# Designing a minibinder against a Flavobacterium DUF3168 protein

How does a helix hold on to a surface where aromatic rings lie among charged and polar groups? It has to cover the greasy parts while offering partners to the polar ones, which lose water when a binder arrives. That is the problem posed by this site on a DUF3168 domain-containing protein from Flavobacterium, approached here with a 75-residue minibinder. All the structures and binding outcomes that follow are computed, and none has been measured.

Target sequence: MLEVSDQLVEFLLGENVFTSVMDDRLSPVVSSVDEVYPFANYIVRDQAGQSKDGDMYSLTLLFYFEQNSYRKCAEFLDQMKPIVKENYDWLNSEIEFVESDQSFVGVINFNKI

Starting binder: SSYYEQRLEVLEPEREPYQKPQDVLLKEIAKLLQKNDGGEYEKEIEALEAEVAVLDKPVEAIKAKEREVEEAMSQ

Computed backbone of the complex, before any changes:
């Protein structure tokens, strides 16, 4: 669990596409301490009960942009999708407007084996 | 309730007739952006952006009043 999280963080902070937009504003979803847009959150879930070959991890990246930056959110998601696909088992991506936060949120769901 | 709290209770309902339609438009823009490969939905997005912009002025004016009240409460 922690090893997968540390690897994900190291991977993202090593990508110029990510850091040029987010700097180091990357944190687990457990705490939303940093409200300076744009910022990123990650979720790591253990898929216990999988095959005998070991654990699979379900991963989610969430990219938060303020409501006036929705085109930047879409552009950033498009730039990050191939980078995730190259290094992980990409599942899907989506964009959502979240009324409670007045945020555009880009989402990438993927796996690590 | 304090005077400032009562002021906010008036401002929030004043903002809602503009904020709620704007939220609906922003949700529609999100759906179109998600599937806008190569600009397929660009004209539809631009039409929605124009409607959002019409609503920006009253929404921001009321939010500015709310921020002034909130700032006064903290002093």
């Amino acid at each position: 669990m922690l090893e997968v999280s540390d690897q994900l963080v190291e991977f993202l902070l090593g990508e110029n596409v990510f850091t040029s937009v987010m700097d180091d504003r990357l944190s687990p979803v457990v705490s939303s301490v940093d409200e300076v847009y744009p910022f990123a959150n990650y979720i790591v879930r253990d898929q216990a009960g999988q095959s005998k070959d070991g654990d699979m991890y379900s991963l989610t990246l969430l990219f938060y942009f303020e409501q006036n930056s929705y085109r930047k959110c879409a552009e950033f998601l498009d730039q990050m999708k191939p980078i995730v696909k190259e290094n992980y088992d990409w599942l899907n991506s989506e964009i959502e407007f979240v009324e409670s936060d007045q945020s555009f949120v880009g989402v990438i769901n993927f796996n690590k084996i | 309730s304090s005077y400032y709290e009562q002021r906010l209770e008036v401002l929030e309902p004043e903002r809602e007739p503009y904020q709620k339609p704007q939220d609906v438009l922003l949700k529609e823009i999100a759906k179109l952006l998600q599937k806008n490969d190569g600009g397929e939905y660009e004209k539809e997005i631009e039409a929605l952006e124009a409607e959002v912009a019409v609503l920006d002025k009253p929404v921001e004016a009321i939010k500015a009043k709310e921020r002034e009240v909130e700032e006064a409460m903290s002093q």

The site combines a target helix carrying Tyr70, Arg71 and Ala74, a neighbouring loop with Gln67 and Asn68, and strands bearing Ile95, Phe97 and Phe104, with Glu99 nearby. The binder lays its first helix across this surface while its second reaches toward Arg71. Below, residues numbered 67 and higher are the target's, and the rest are the binder's. Each design is compared with the parent sequence, meaning the best one so far.

1. The first design combines A30V, E42T and K63Q. Ala30 nestles against target Ile95, Glu96 and Phe104, Glu42 forms a salt bridge with Arg71, and Lys63 grazes Gln67 and Gln102. In the model, these substitutions seem highly unfavorable to binding. No reliable bound arrangement emerges, so there are no new contacts to read. Crowding at position 30 and removal of the salt bridge are both plausible causes.

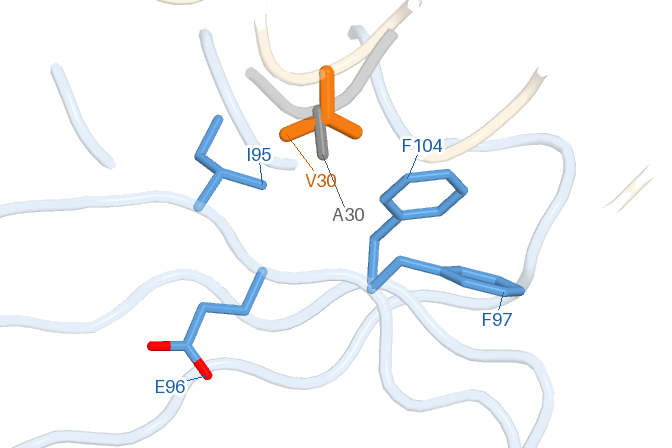
A30V beside target Ile95, Glu96, Phe97 and Phe104, with the old side chain gray, the new one orange and target residues blue. Only one of the repeated predictions is pictured each time, with dashes for its possible hydrogen bonds; the text follows the consensus of the predictions, so the two can differ.

2. Next come L26M, E42D and E46R. Leu26 lies among target Gln67, Tyr70, Phe97 and Phe104, Glu42 pairs with Arg71, and Glu46 only brushes that arginine. Compared with the parent sequence, the trio produces looser predicted binding. Met26 misses Tyr70, the shorter Asp42 no longer holds Arg71, and Arg46 brings a positive charge near it. Any of these could contribute.

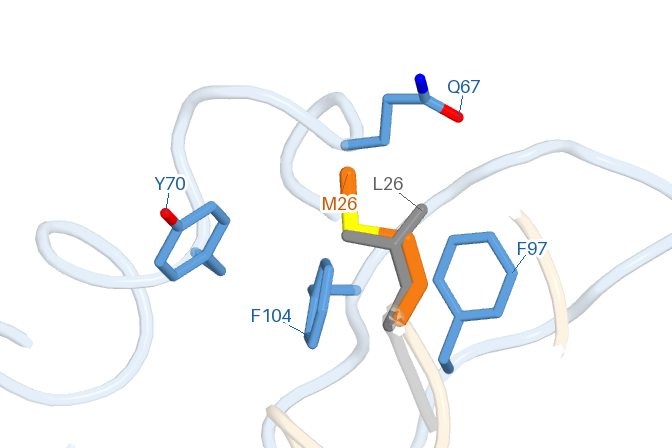
L26M with target Gln67, Tyr70, Phe97 and Phe104.

3. This design makes Q19A, E46K and E49D. Gln19 hydrogen-bonds to target Gln102, Glu46 skims Arg71, and Glu49 both bridges to Arg71 and rests on Tyr70, with a hydrogen bond to it. In simulations of the complex, the variant binds far less favorably than the parent sequence. Its placement is too uncertain to interpret. Lys46 might repel Arg71, but the three effects cannot be separated.

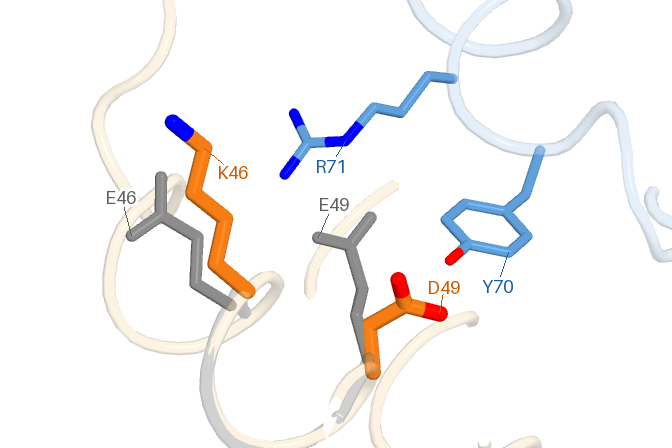
E49D and E46K near target Tyr70 and Arg71, with the variant laid onto the earlier design's pose.

4. L26F alone replaces the leucine that touches target Gln67, Tyr70, Phe97 and Phe104. It seems to enhance predicted affinity. Phe26 keeps the same neighbours, and binder Gln34 now also leans on Ile95. A broad, flat ring probably fills this aromatic hollow more fully than leucine does. L26F enters the parent sequence.

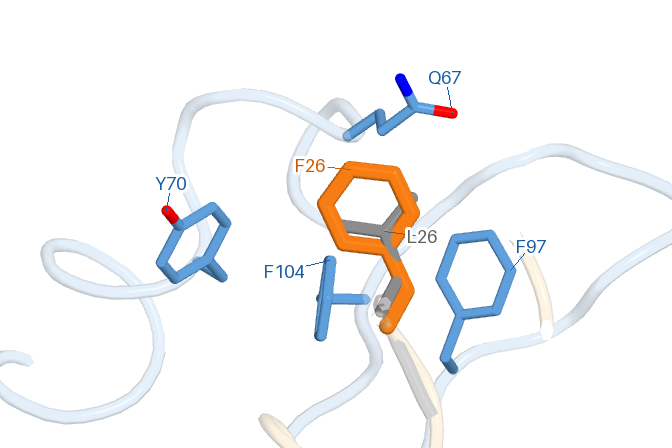
L26F among target Gln67, Tyr70, Phe97 and Phe104.

5. D23N is paired with Q34T. Asp23 touches target Phe97 and hydrogen-bonds to Gln102, but sits close to the like charge of Glu99. Gln34 contacts Glu94 and Ile95, bonding to the latter's backbone. If both are made, binding is predicted to be better. Asn23 keeps the aspartate's contacts without its charge, which likely relieves repulsion, while Thr34 preserves the backbone bond. Binder Gln19 lets go of Gln102. Both substitutions are carried forward, their separate shares unknown.

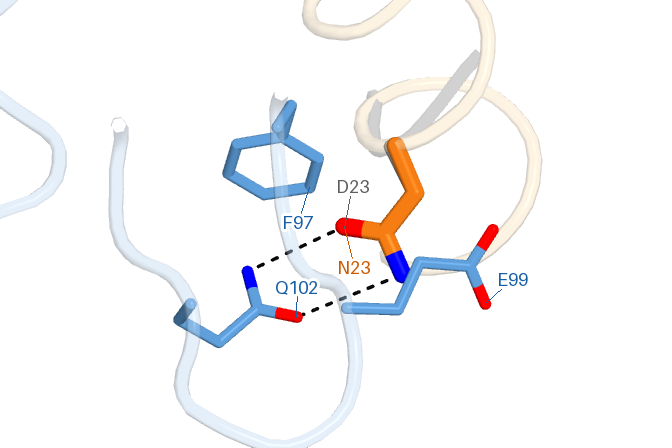
D23N beside target Phe97, Glu99 and Gln102.

6. K63R changes a lysine that has no steady hold on the target. Placed in the parent sequence, it seems inconsequential for predicted binding. Arg63 finds no lasting partner either, so exchanging one long, positive side chain for another changes little. Lys63 stays.

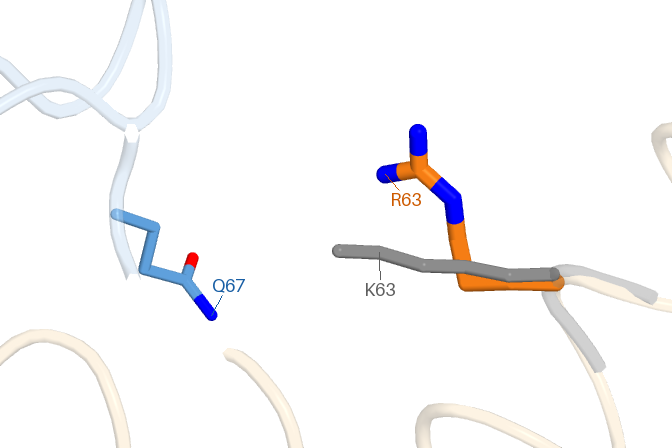
K63R near target Gln67.

7. Here Q22W, F26Y and I45A come together. Gln22 grazes target Gln67, Phe26 occupies the aromatic hollow, and Ile45 lightly touches Arg71. Against the parent sequence, they produce much looser modelled binding. Trp22 spreads over Gln67, Phe97 and Gln102, Tyr26 keeps the phenylalanine's neighbours, and Ala45 makes no steady contact. Binder Asn23 loses its bond to Gln102, perhaps crowded out by the tryptophan. More contact evidently need not mean a better fit.

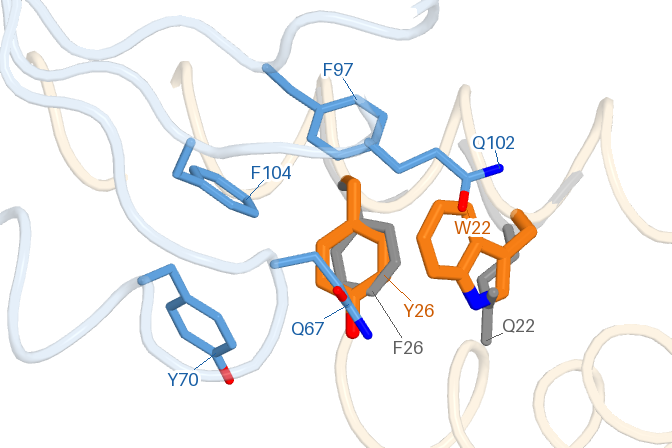
F26Y and Q22W with target Gln67, Tyr70, Phe97, Gln102 and Phe104.

8. F26Y now accompanies E49G. Phe26 sits against the target's aromatic rings, and Glu49 engages Tyr70 and Arg71. In simulations, this variant binds about as favorably as the parent sequence, which stays in place. Tyr26 adds a hydrogen bond to Asn68, while Gly49 gives up the salt bridge and scarcely reaches Tyr70. A gain may be offsetting a loss. The result also suggests that tyrosine alone does not explain design 7.

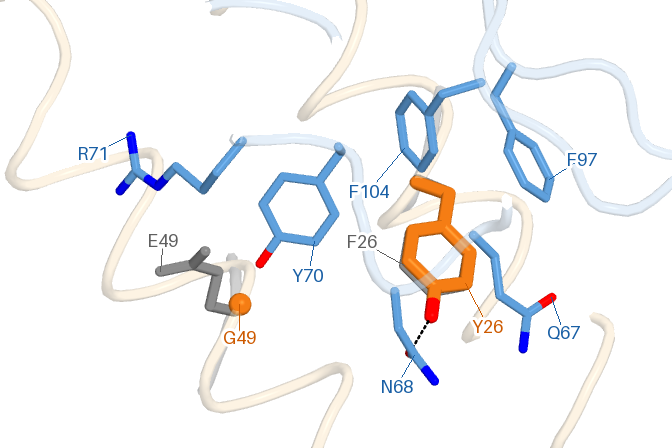
F26Y and E49G with target Gln67, Asn68, Tyr70, Arg71, Phe97 and Phe104.

9. The substitutions are Q22N, T34Q and A50K. Gln22 brushes target Gln67, Thr34 touches Glu94 and bonds to the Ile95 backbone, and Ala50 has no regular partner. The combination seems to diminish predicted affinity. The restored Gln34 makes the same contacts as threonine, and neither Asn22 nor Lys50 engages the target. The contacts offer little explanation.

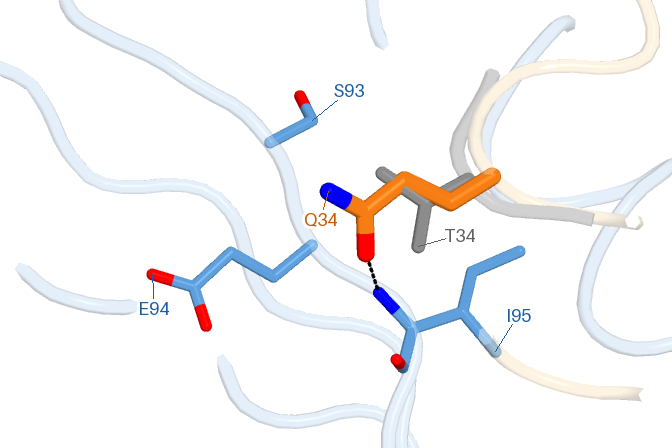
T34Q beside target Ser93, Glu94 and Ile95.

10. K27E arrives with A30I. Lys27 lies along target Phe97 and forms a salt bridge with Glu99, while Ala30 faces Ile95, Glu96 and Phe104. With both made, binding is expected to be poorer. Glu27 puts a negative charge next to Glu99, replacing attraction with likely repulsion. Ile30 reaches Phe97 too, but binder Thr34 loses its backbone bond and Phe26 slips off Gln67, as though the extra bulk shifts the helix.

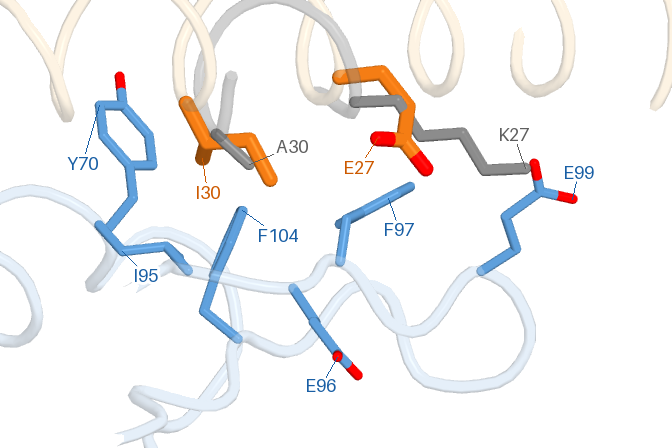
A30I and K27E with target Tyr70, Ile95, Glu96, Phe97, Glu99 and Phe104.

11. This design joins A30V to E42A, altering the alanine against the target's strands and the glutamate paired with Arg71. In the parent sequence, the pair seems strongly unfavorable to modelled binding. Val30 keeps Ile95 and Phe104 but loses Glu96, Ala42 cannot form a salt bridge, and binder Phe26 again leaves Gln67. The result echoes design 1, though both designs alter positions 30 and 42 together, so neither position can take the blame alone.

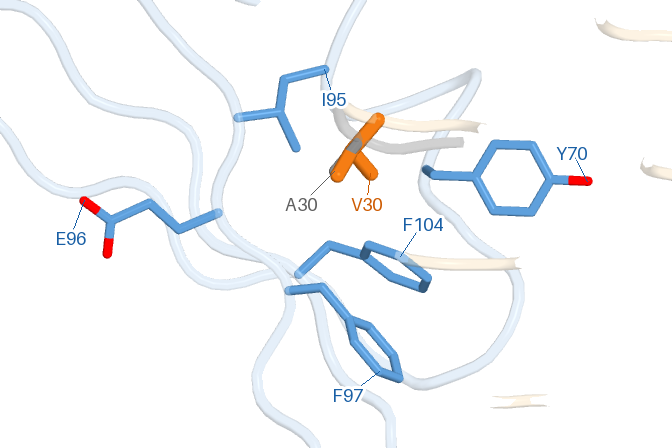
A30V with target Tyr70, Ile95, Glu96, Phe97 and Phe104.

12. F26M, A30Y and K63H are next. Phe26 and Ala30 both contact target Phe104, a turn apart on the helix, while Lys63 has no steady partner. Relative to the parent sequence, the set produces far looser predicted binding. The model settles on no trustworthy complex. Tyrosine may be too large for the alanine's space, and methionine removes the ring at position 26.

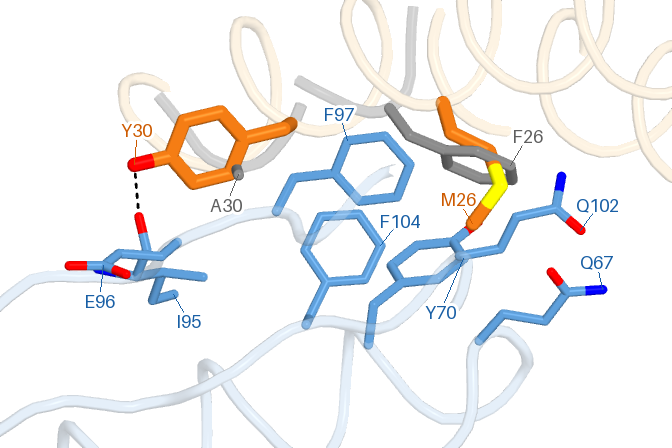
F26M and A30Y with target Gln67, Tyr70, Ile95, Glu96, Phe97, Gln102 and Phe104.

13. Q6R replaces a glutamine early in the first helix that makes no lasting target contact. In simulations, the variant binds about as well as the parent sequence. Arg6 also stays clear of the target, presumably too distant for its charge to matter. It is not adopted.

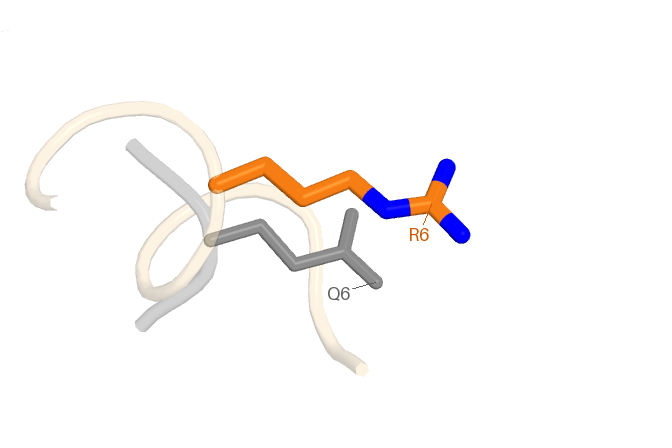
Q6R, with no target residue close enough to be drawn.

14. I29V trims a carbon from the isoleucine resting on target Tyr70. It seems to leave predicted affinity intact. Val29 still reaches Tyr70 and also touches Phe104, so a slightly smaller branched side chain appears sufficient. The parent sequence keeps Ile29.

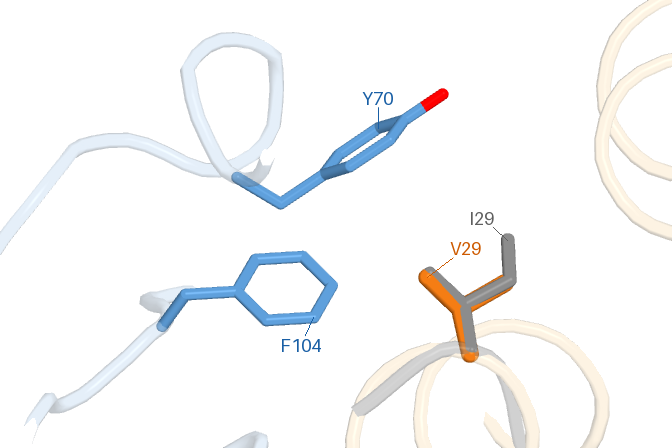
I29V beside target Tyr70 and Phe104.

15. This design combines P13V, E49D and D56N. Neither Pro13 nor Asp56 has a steady target contact, while Glu49 holds Tyr70 and Arg71. If all three are made, the model expects better binding. Asp49 keeps the glutamate's interactions, Asn56 grazes Gln67 and Asn68, and Val13 stays off the interface. Elsewhere, binder Gln22 gains a hydrogen bond to Gln67, Asn23 bonds to Glu99, and Ile29 meets Phe104. Removing a proline may steady the helix, and a shorter acid has less flexibility to lose, but neither effect is isolated. All three are carried forward, including E49D, which fared differently with its companions in design 3.

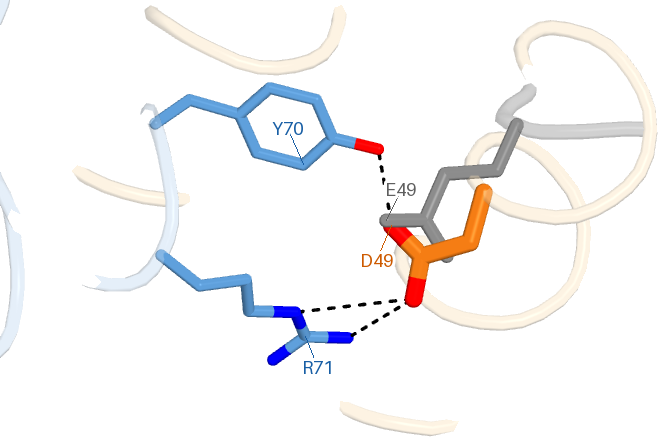
E49D beside target Tyr70 and Arg71.

16. E42S and D49Y replace both acids that bridge to target Arg71, one of which, Asp49, also bonds to Tyr70. In the new parent sequence, they seem unfavorable to predicted binding. Ser42 has no steady partner, and Tyr49 lies against Tyr70 without a hydrogen bond. Arg71 is left with neither salt bridge, a loss the ring contact apparently cannot repay.

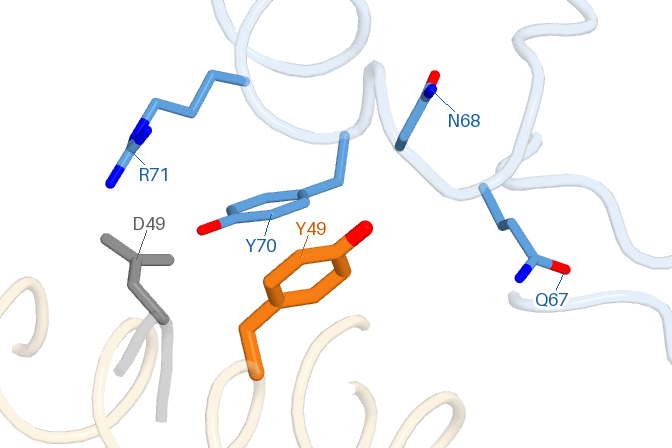
D49Y with target Gln67, Asn68, Tyr70 and Arg71.

17. F26M is combined with E42L. Phe26 spans the target's aromatic hollow, and Glu42 pairs with Arg71. Compared with the parent sequence, these produce looser computed binding. Met26 misses Tyr70, just as in design 2, and Leu42 makes no steady contact. The hydrogen bonds from binder Gln22 to Gln67 and from Asn23 to Glu99 also vanish. Poorer filling and the missing charge probably both matter.

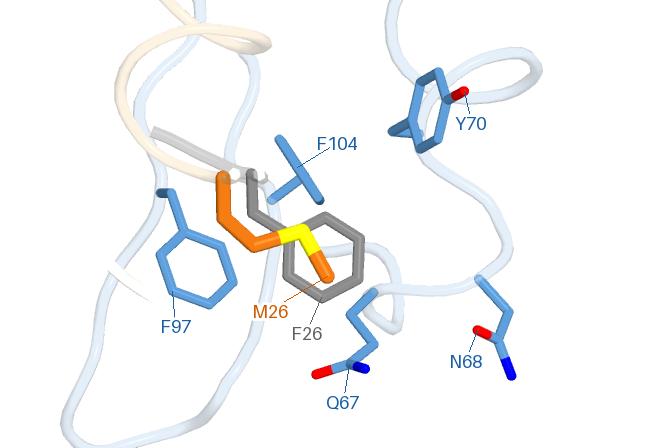
F26M with target Gln67, Asn68, Tyr70, Phe97 and Phe104.

18. F26L and T34W change the ring in the hollow and the threonine bonded to the backbone of target Ile95. In simulations, the variant binds much less favorably than the parent sequence. Leu26 now falls short of Tyr70, and Trp34 lies on Ser93 and Glu94 without the backbone bond. Binder Asp49 also loses its bridge to Arg71. Design 4 already favored phenylalanine over leucine, and the bulky tryptophan may compound the loss.

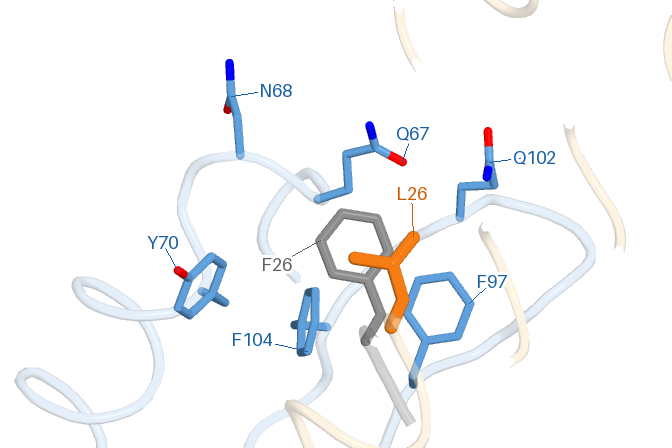
F26L with target Gln67, Asn68, Tyr70, Phe97, Gln102 and Phe104.

19. I29L is paired with K63R. Ile29 touches target Tyr70 and Phe104, and Lys63 now hydrogen-bonds to Gln67. The pair seems to leave modelled affinity essentially unchanged. Leu29 keeps only Tyr70, while Arg63 retains the hydrogen bond and also lies against Gln67. Both positions appear to tolerate similar side chains, and the parent sequence stands.

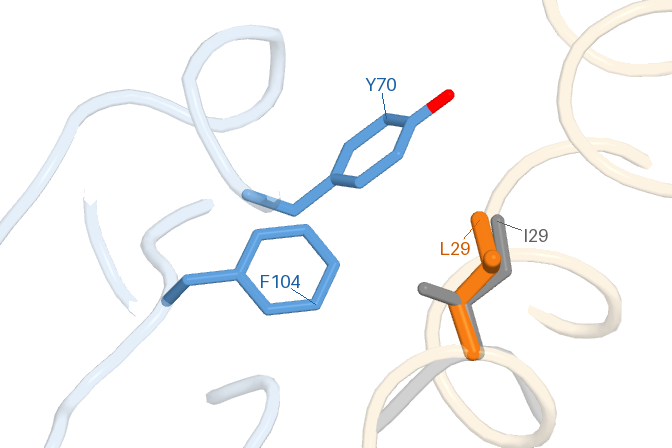
I29L beside target Tyr70 and Phe104.

The best design overall is design 15, carrying P13V, D23N, L26F, Q34T, E49D and D56N. It is predicted to bind far better than the starting binder, and its interface is modelled with confidence.

Final binder: SSYYEQRLEVLEVEREPYQKPQNVLFKEIAKLLTKNDGGEYEKEIEALDAEVAVLNKPVEAIKAKEREVEEAMSQ

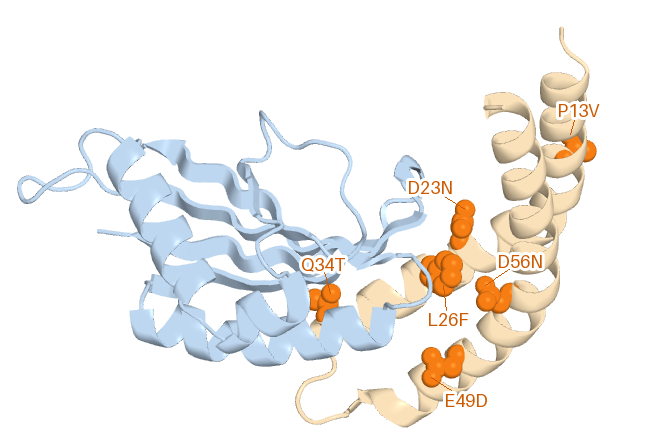
The whole final complex, with the target pale blue, the binder pale orange and side chains that differ from the start as orange spheres.

What does this target want? At the centre, the predictions favor an aromatic ring at binder position 26, set among target Tyr70, Phe97 and Phe104. Phenylalanine has the clearest support, tyrosine may serve, and designs with leucine or methionine fare worse. Around it sit Leu33 and a medium-sized hydrophobic residue at 29. Position 30 appears to suit alanine, since every design enlarging it loses ground, although always alongside other substitutions.

At the rim, the predictions favor matching the target's charges. Its Glu99 is best met by neutral Asn23 and positive Lys27, and its Arg71 by acids at 42 and 49, with glutamate's reach apparently useful at 42. Thr34 supplies a compact hydrogen bond to the Ile95 backbone, while Gln22, Glu60 and Lys63 bond to the Gln67 and Asn68 loop. The features to avoid, judging mostly from combined substitutions, are acids beside Glu99, the loss of Arg71's partners, and bulky side chains at 22, 30 or 34.